The target is the molybdopterin synthase sulfur carrier subunit from Candidatus Geothermarchaeota archaeon.

Target sequence: MRVIIRVYMTLIGKLGWSTKEYTFDRDEIKFLKLVESDPSLYNAIKKYEGDRWRPIILVNGRHIEFLGGFEAVLKDGDSISIFPPLAGG

Starting nanobody, numbered sequentially along the chain: QVQLQESGGGLVQPGGSLRLSCAASGSVSSIMLYGWYRQPPGKQREWVATIVGPIIAWYADSVKGRFAISRDNAKNTVYLQMNDLKPEDTAVYYCNALTYRRPSWGQGTQVTVSS

Predicted complex (target, then binder):
């Protein structure tokens, strides 16, 4: 399966890319497991866990909290967009 | 807290247009994104559109090309321009704003598309 992640604003500088394709030998994957497979992405996202201002994460344009948050199940062809929090975090 | 107030709903003929507004008040500087959702009669609430920042938007496939989400930061207002309306667009439309983990919702505005 393949999932594409786009990052925006200051995250581009933090990660060194704006778009990255992730490939896994399986039919689906939880968002948390995808993030844990990439230490740079993990650090950029988990760093804000518990913060008042959290990264905005969209799956095909829909906010991930409506899909189970880190437990959201991703499928082949899903497009993820990640924005940094606004509040200087 | 953020309070949201929708307006602009009404009765319109198929093929017509409406522009919905959603005025935000309260801690508006904390809003990172806005969305529009709708609840058709007898169905669950469904996603329509999302806007992040001034110009980045996503749409549900059923409305892509017909609806346009936009915002006016000076007025703390988000809009949904709905063109080429169809009977299946009949629903209560809800505005949504994300501030923390939890979205804030308006009370909704009725849109009815009927001949």
């Amino acid at each position: 399966m393949r999932v594409i992640i786009r990052v925006y604003m200051t995250l581009i500088g933090k990660l060194g890319w704006s778009t990255k394709e992730y490939t896994f030998d399986r039919d689906e994957i939880k968002f948390l497991k995808l993030v844990e497979s990439d230490p740079s992405l993990y650090n950029a996202i988990k760093k804000y866990e518990g913060d008042r201002w959290r990264p905005i994460i969209l799956v095909n344009g829909r906010h991930i909290e409506f899909l189970g948050g880190f437990e959201a199940v991703l499928k082949d062809g899903d497009s993820i967009s990640i924005f940094p929090p606004l509040a200087g975090g | 807290q953020v309070q949201l107030q929708e307006s602009g709903g009404g009765l319109v003929q198929p093929g017509g247009s409406l522009r919905l507004s959603c005025a935000a008040s309260g801690s508006v500087s904390s809003i990172m994104l806005y969305g529009w959702y709708r609840q058709p009669p007898g169905k669950q609430r469904e996603w329509v559109a999302t806007i992040v920042g001034p110009i980045i938007a996503w749409y549900a496939d059923s409305v892509k090309g017909r609806f346009a989400i936009s915002r006016d930061n000076a007025k703390n207002t988000v809009y949904l321009q709905m063109n080429d309306l169809k009977p299946e667009d009949t629903a209560v439309y809800y505005c949504n704003a994300l501030t923390y983990r939890r979205p804030s919702w308006g009370q909704g505005t009725q849109v009815t598309v009927s001949s």

All structures and binding effects described here are computed, and none has been measured.

The first step replaces W with F at position 58, in the binder's CDR2. So, against the starting design, the variant is predicted to bind tighter. Both rings rest against target L58, G61, S81 and F83. With the partners unchanged, the contacts do not explain the gain, though the smaller ring may fit this largely nonpolar patch more comfortably. This variant becomes the reference, the best design so far and the base for further replacements.

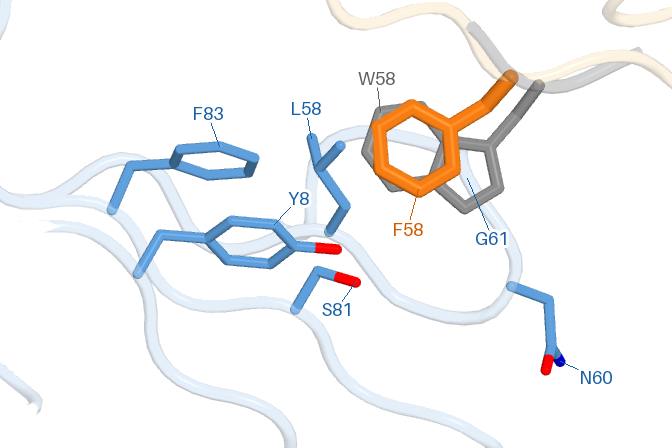
W to F at position 58, with the old side chain gray, the new one orange, and target Y8, L58, N60, G61, S81 and F83 blue. The close-ups each come from a single predicted structure, whose polar contacts are dashed; the text follows the consensus of the predictions, so the two can differ.

Next is L to Q at position 33, in CDR1. Against the target, this form is predicted to perform far worse than the reference. Binder L33 lies against target H63, whereas the variant cannot be placed reliably on the target. A polar amide may be a poor substitute where leucine supplies nonpolar packing. L33 stays.

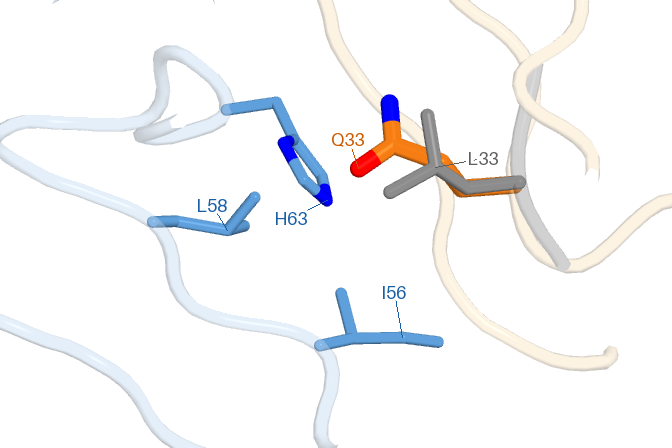
L to Q at position 33, near target I56, L58 and H63.

Two replacements come together: M to L at position 32 in CDR1, and L to I at position 98 in CDR3. The computed call is that binding is about flat. Binder L32 meets target I56, as methionine does, and binder I98 keeps target H63 while adding F66. Binder N96 also settles against target F66, and binder P103 against target E65. These extra contacts bring no clear benefit, and neither replacement is kept.

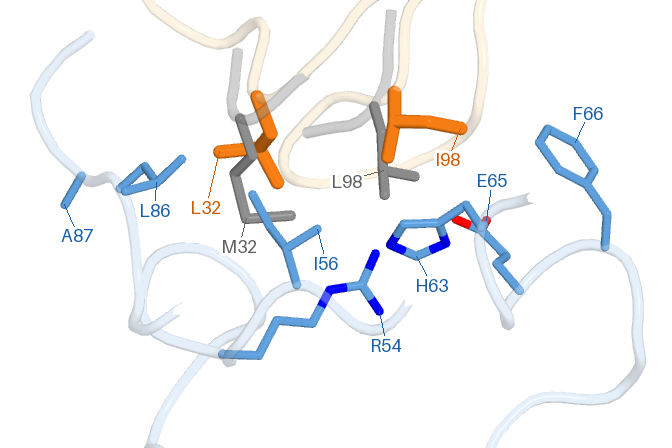
M to L at position 32 and L to I at position 98, with target residues including I56, H63, E65 and F66.

With F to S at position 58, binding drops sharply, per the model. The ring that covers target L58, G61, S81 and F83 is gone, and no dependable binding arrangement emerges. Since both W and F support an interface, serine is probably too small and polar to cover this patch. F58 remains in the binder.

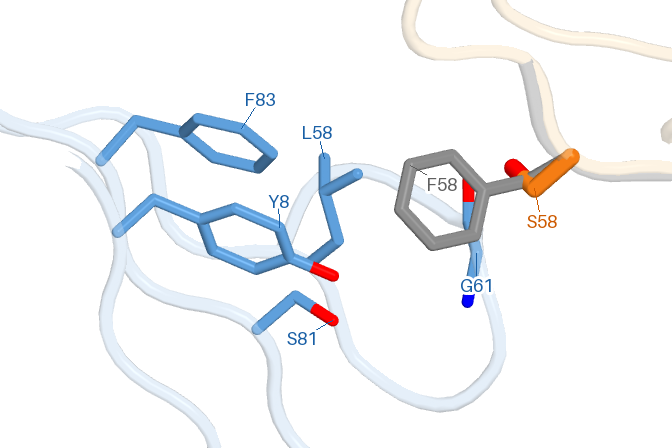
F to S at position 58, laid onto the earlier design's pose, beside target Y8, L58, G61, S81 and F83.

Once S to L at position 29 in CDR1 is considered, binding is expected to stay roughly level with the reference. Binder S29 makes a main-chain hydrogen bond with target G88, while leucine simply leans against that glycine. One modest interaction seems to be traded for another, and the reference is unchanged.

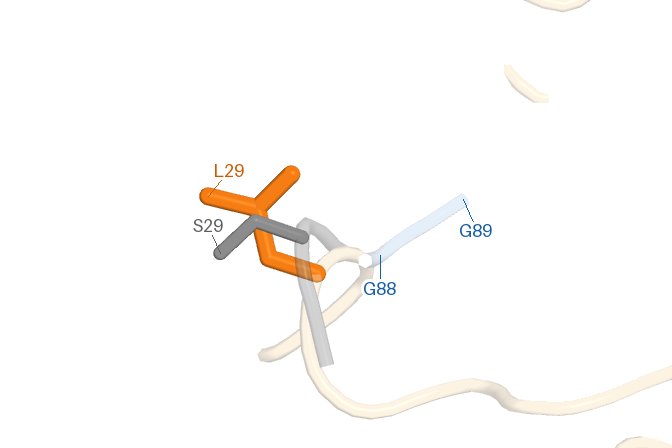
S to L at position 29, near target G88 and G89.

The variant with Y to V at position 100, in CDR3, is predicted to keep about the affinity of the reference. Tyrosine lies against target R52, which valine only grazes. This suggests that the large ring contributes little overall. Valine is not adopted.

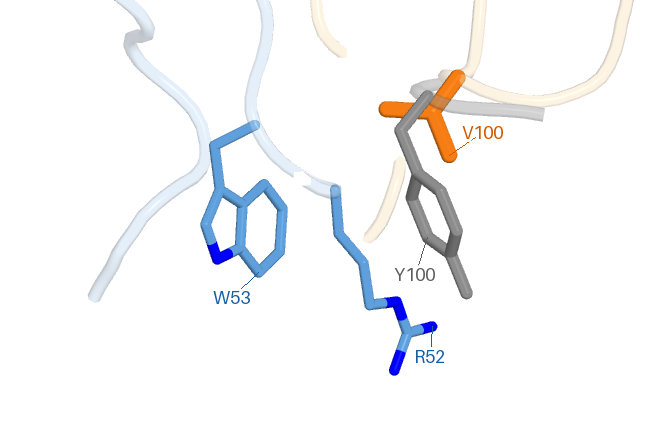
Y to V at position 100, beside target R52 and W53.

The next step is N to D at position 96, in CDR3. Compared with the reference, the variant is predicted to bind far more weakly. Binder N96 only brushes target F66, yet with aspartate the complex becomes uncertain. So slight a contact does not explain the loss, although a negative charge may be costly in a sheltered spot near an aromatic ring. N96 stays.

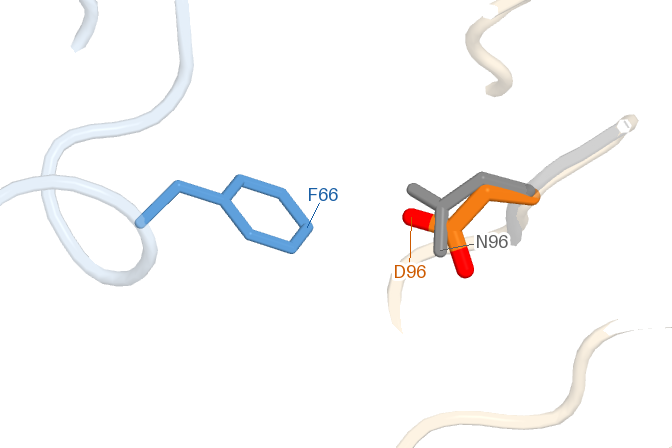
N to D at position 96, laid onto the earlier design's pose, near target F66.

The form with V to I at position 52, in CDR2, performs far worse than the reference in the prediction. Binder V52 sits against target F83, and the isoleucine variant finds no convincing placement. Isoleucine is just one methylene group larger and similar in chemistry, so the likely problem is lack of room. Valine is retained.

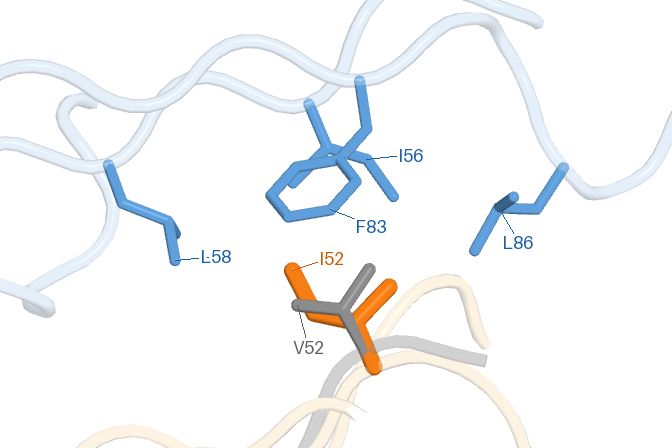
V to I at position 52, among target I56, L58, F83 and L86.

For Y to L at position 100, the computed call is little change in binding. Leucine keeps tyrosine's contact with target R52 and also reaches D51 and R54. These partners are all charged, and a hydrocarbon side chain cannot hydrogen bond with them, which may be why the wider contact brings no advantage. The reference stands.

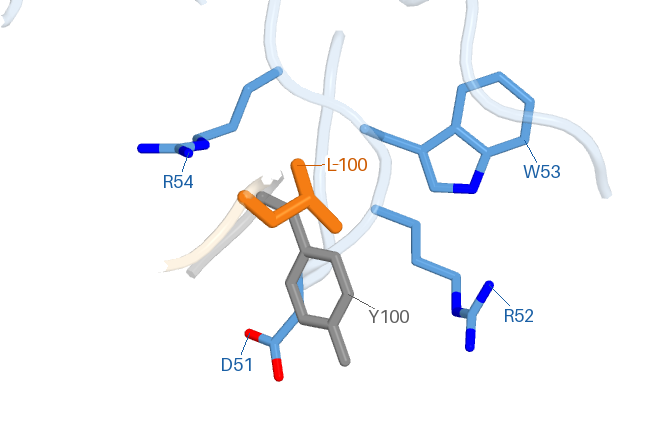
Y to L at position 100, with target D51, R52, W53 and R54.

With V to M at position 52, modelled binding falls steeply. In place of valine's fit against target F83, there is again no trustworthy complex. Methionine is flexible and unbranched, but like isoleucine it is bigger than valine, which supports the idea of a tight space. The binder keeps V52.

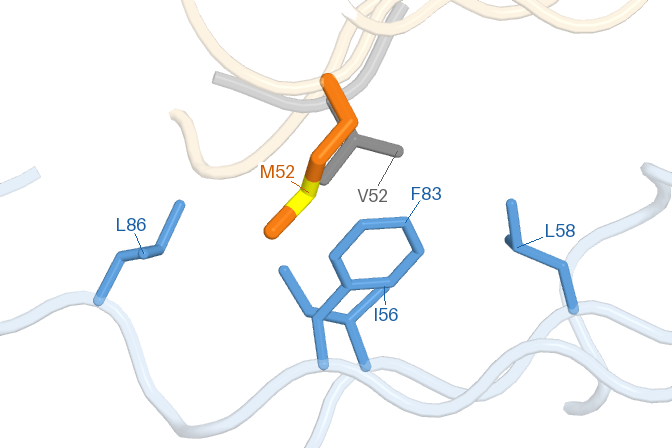
V to M at position 52, among target I56, L58, F83 and L86.

Once S to Y at position 30 and M to Q at position 32 are made together in CDR1, binding is expected to increase. Binder S30 has no lasting contact, while tyrosine lightly touches target W53. Binder Q32 preserves methionine's contact with target I56 and adds a hydrogen bond to the backbone of target R54. Glutamine's amide suits exposed backbone, but neither replacement is tested alone, so the credit belongs to the pair. Both enter the reference.

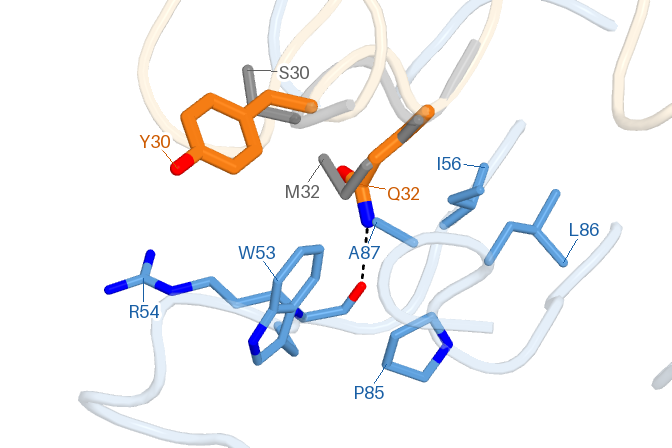
S to Y at position 30 and M to Q at position 32, with target residues including W53, R54, I56 and L86.

The variant with Y to T at position 100 is predicted to gain affinity for the target. At this stage tyrosine only rests against target R52. Threonine hydrogen bonds to R52, nestles against R52 and W53, and forms a backbone hydrogen bond with target R54. Elsewhere, binder framework residue R71 gains a hydrogen bond to the backbone of target G88. Valine is similar in shape but gave no gain, which points to threonine's hydroxyl, although valine was tried before CDR1 changed. T100 is carried forward.

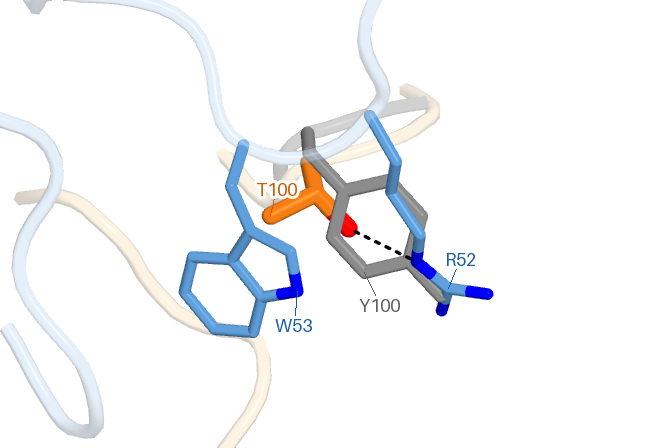
Y to T at position 100, beside target R52 and W53.

Next comes L to R at position 98. Set against the reference, the variant is predicted to bind more weakly. Arginine keeps leucine's contact with target H63 and reaches E65, but it also brings a positive charge close to target R54. Binder I31 loses its main-chain hydrogen bond with target G88, and binder Q32 loses contact with target W53. Repulsion and a disturbed CDR1 are plausible causes, and L98 stays.

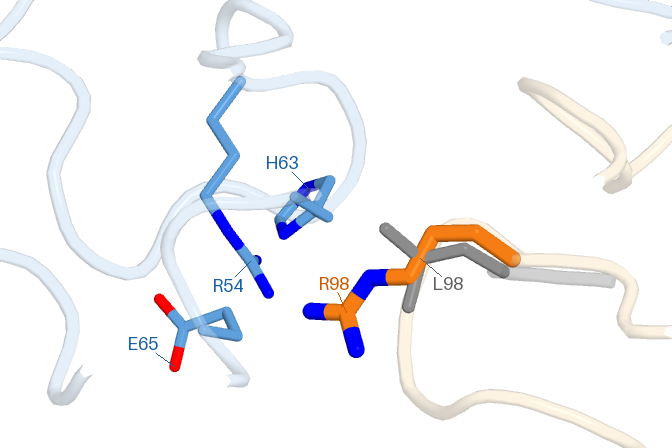
L to R at position 98, near target R54, H63 and E65.

The form with R to Y at position 101, in CDR3, is predicted to perform on a par with the reference. Binder R101 lies against target R52, placing like charges close together. Tyrosine keeps the contact, removes the charge and hydrogen bonds to R52, but binder T100 loses its own bond to that residue. The effects may cancel, and the replacement is not kept.

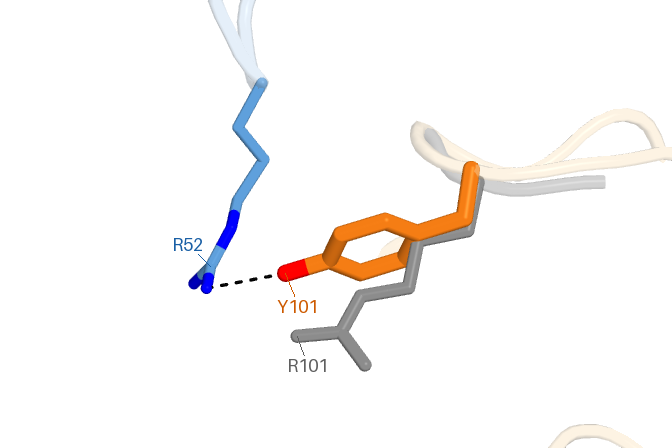
R to Y at position 101, beside target R52.

For L to G at position 33, the computed call is that binding is far down. Glycine offers no stable contact in place of leucine's with target H63. Binder Q32, Y37 and T50 pick up contacts with target L86, F66 and L58, respectively, but binder S29, I31 and R71 all lose their hydrogen bonds to target G88. Together with the glutamine result, this suggests that leucine's nonpolar bulk helps hold CDR1 in position. L33 is retained.

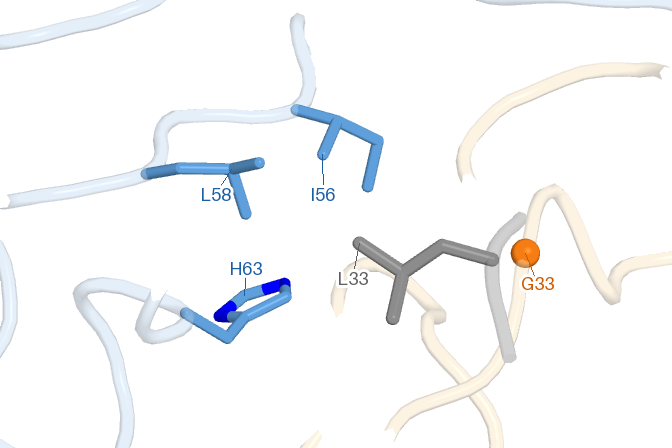
L to G at position 33, near target I56, L58 and H63.

With S to F at position 29, binding rises, per the model. Phenylalanine preserves serine's main-chain hydrogen bond with target G88 and adds packing against target W53 and A87. Leucine, in an earlier background, showed neither that bond nor these contacts, so the flat ring may be better at adding nonpolar contact while leaving the backbone in place. F29 joins the reference.

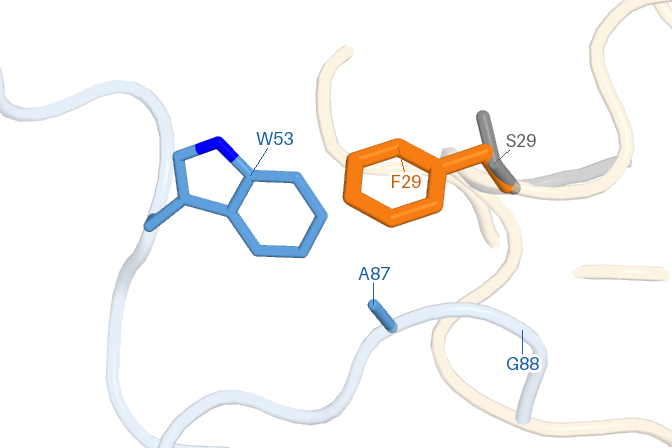
S to F at position 29, with target W53, A87 and G88.

Once R to Y at position 101 is made on this updated reference, binding is expected to stay about level. Tyrosine again exchanges the like-charge approach to target R52 for a hydrogen bond, and binder T100 again loses its bond to R52. The two binder residues may compete for the same partner. R101 stays.

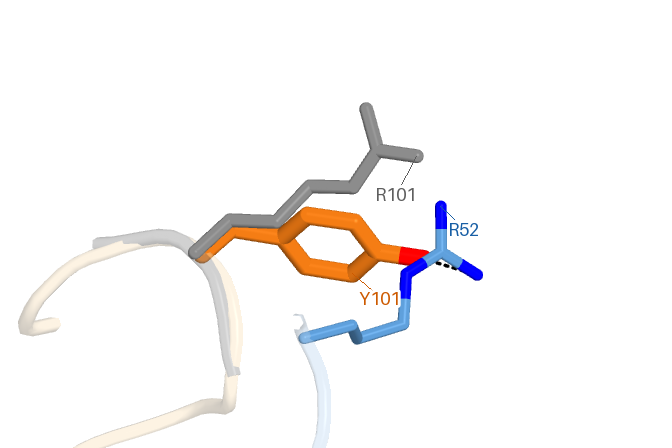
R to Y at position 101 in the F29 background, beside target R52.

The best design overall carries S to F at position 29, S to Y at 30, M to Q at 32, W to F at 58 and Y to T at 100. It is predicted to bind far better than the starting nanobody, with a confidently modelled interface.

Final sequence: QVQLQESGGGLVQPGGSLRLSCAASGSVFYIQLYGWYRQPPGKQREWVATIVGPIIAFYADSVKGRFAISRDNAKNTVYLQMNDLKPEDTAVYYCNALTTRRPSWGQGTQVTVSS

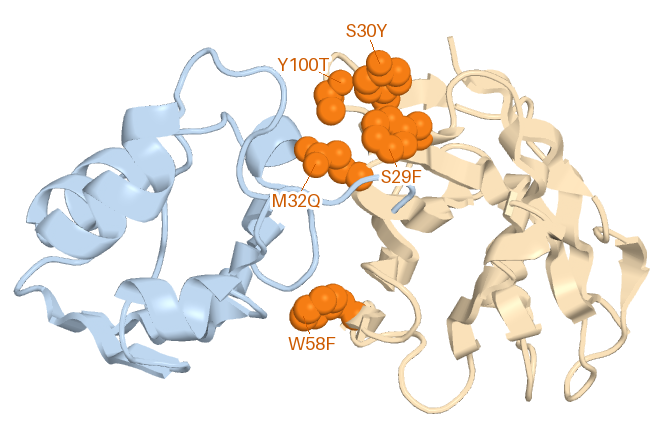
The final complex, with the target pale blue, the binder pale orange, and side chains that differ from the start as orange spheres.

The predictions favor close-fitting nonpolar side chains over the target's strands. Binder position 58 wants an aromatic ring over target L58, G61, S81 and F83, with F preferred to W. Binder V52 fits against target F83, and binder I56 covers target Y8 and F83. Nearby, binder W47 and T50 engage target G61, binder L98 meets target H63, and binder P103 and W105 cover target F66.

Around target R52 and W53, the predictions favor aromatic binder residues at 29 and 30, glutamine at 32 (supported only together with Y30), and small, polar threonine at 100. In the final model, binder Q32 touches target W53 and I56, and its hydrogen bond goes to the backbone of target L86. The target's terminal G88 and G89 are held by hydrogen bonds from the backbones of binder F29, I31 and G53 and from binder R71.

The binder changes to avoid, by these predictions, are enlarging V52, putting a small polar residue at 58, giving up L33 for glutamine or glycine, and adding a negative charge at 96 or a positive one at 98.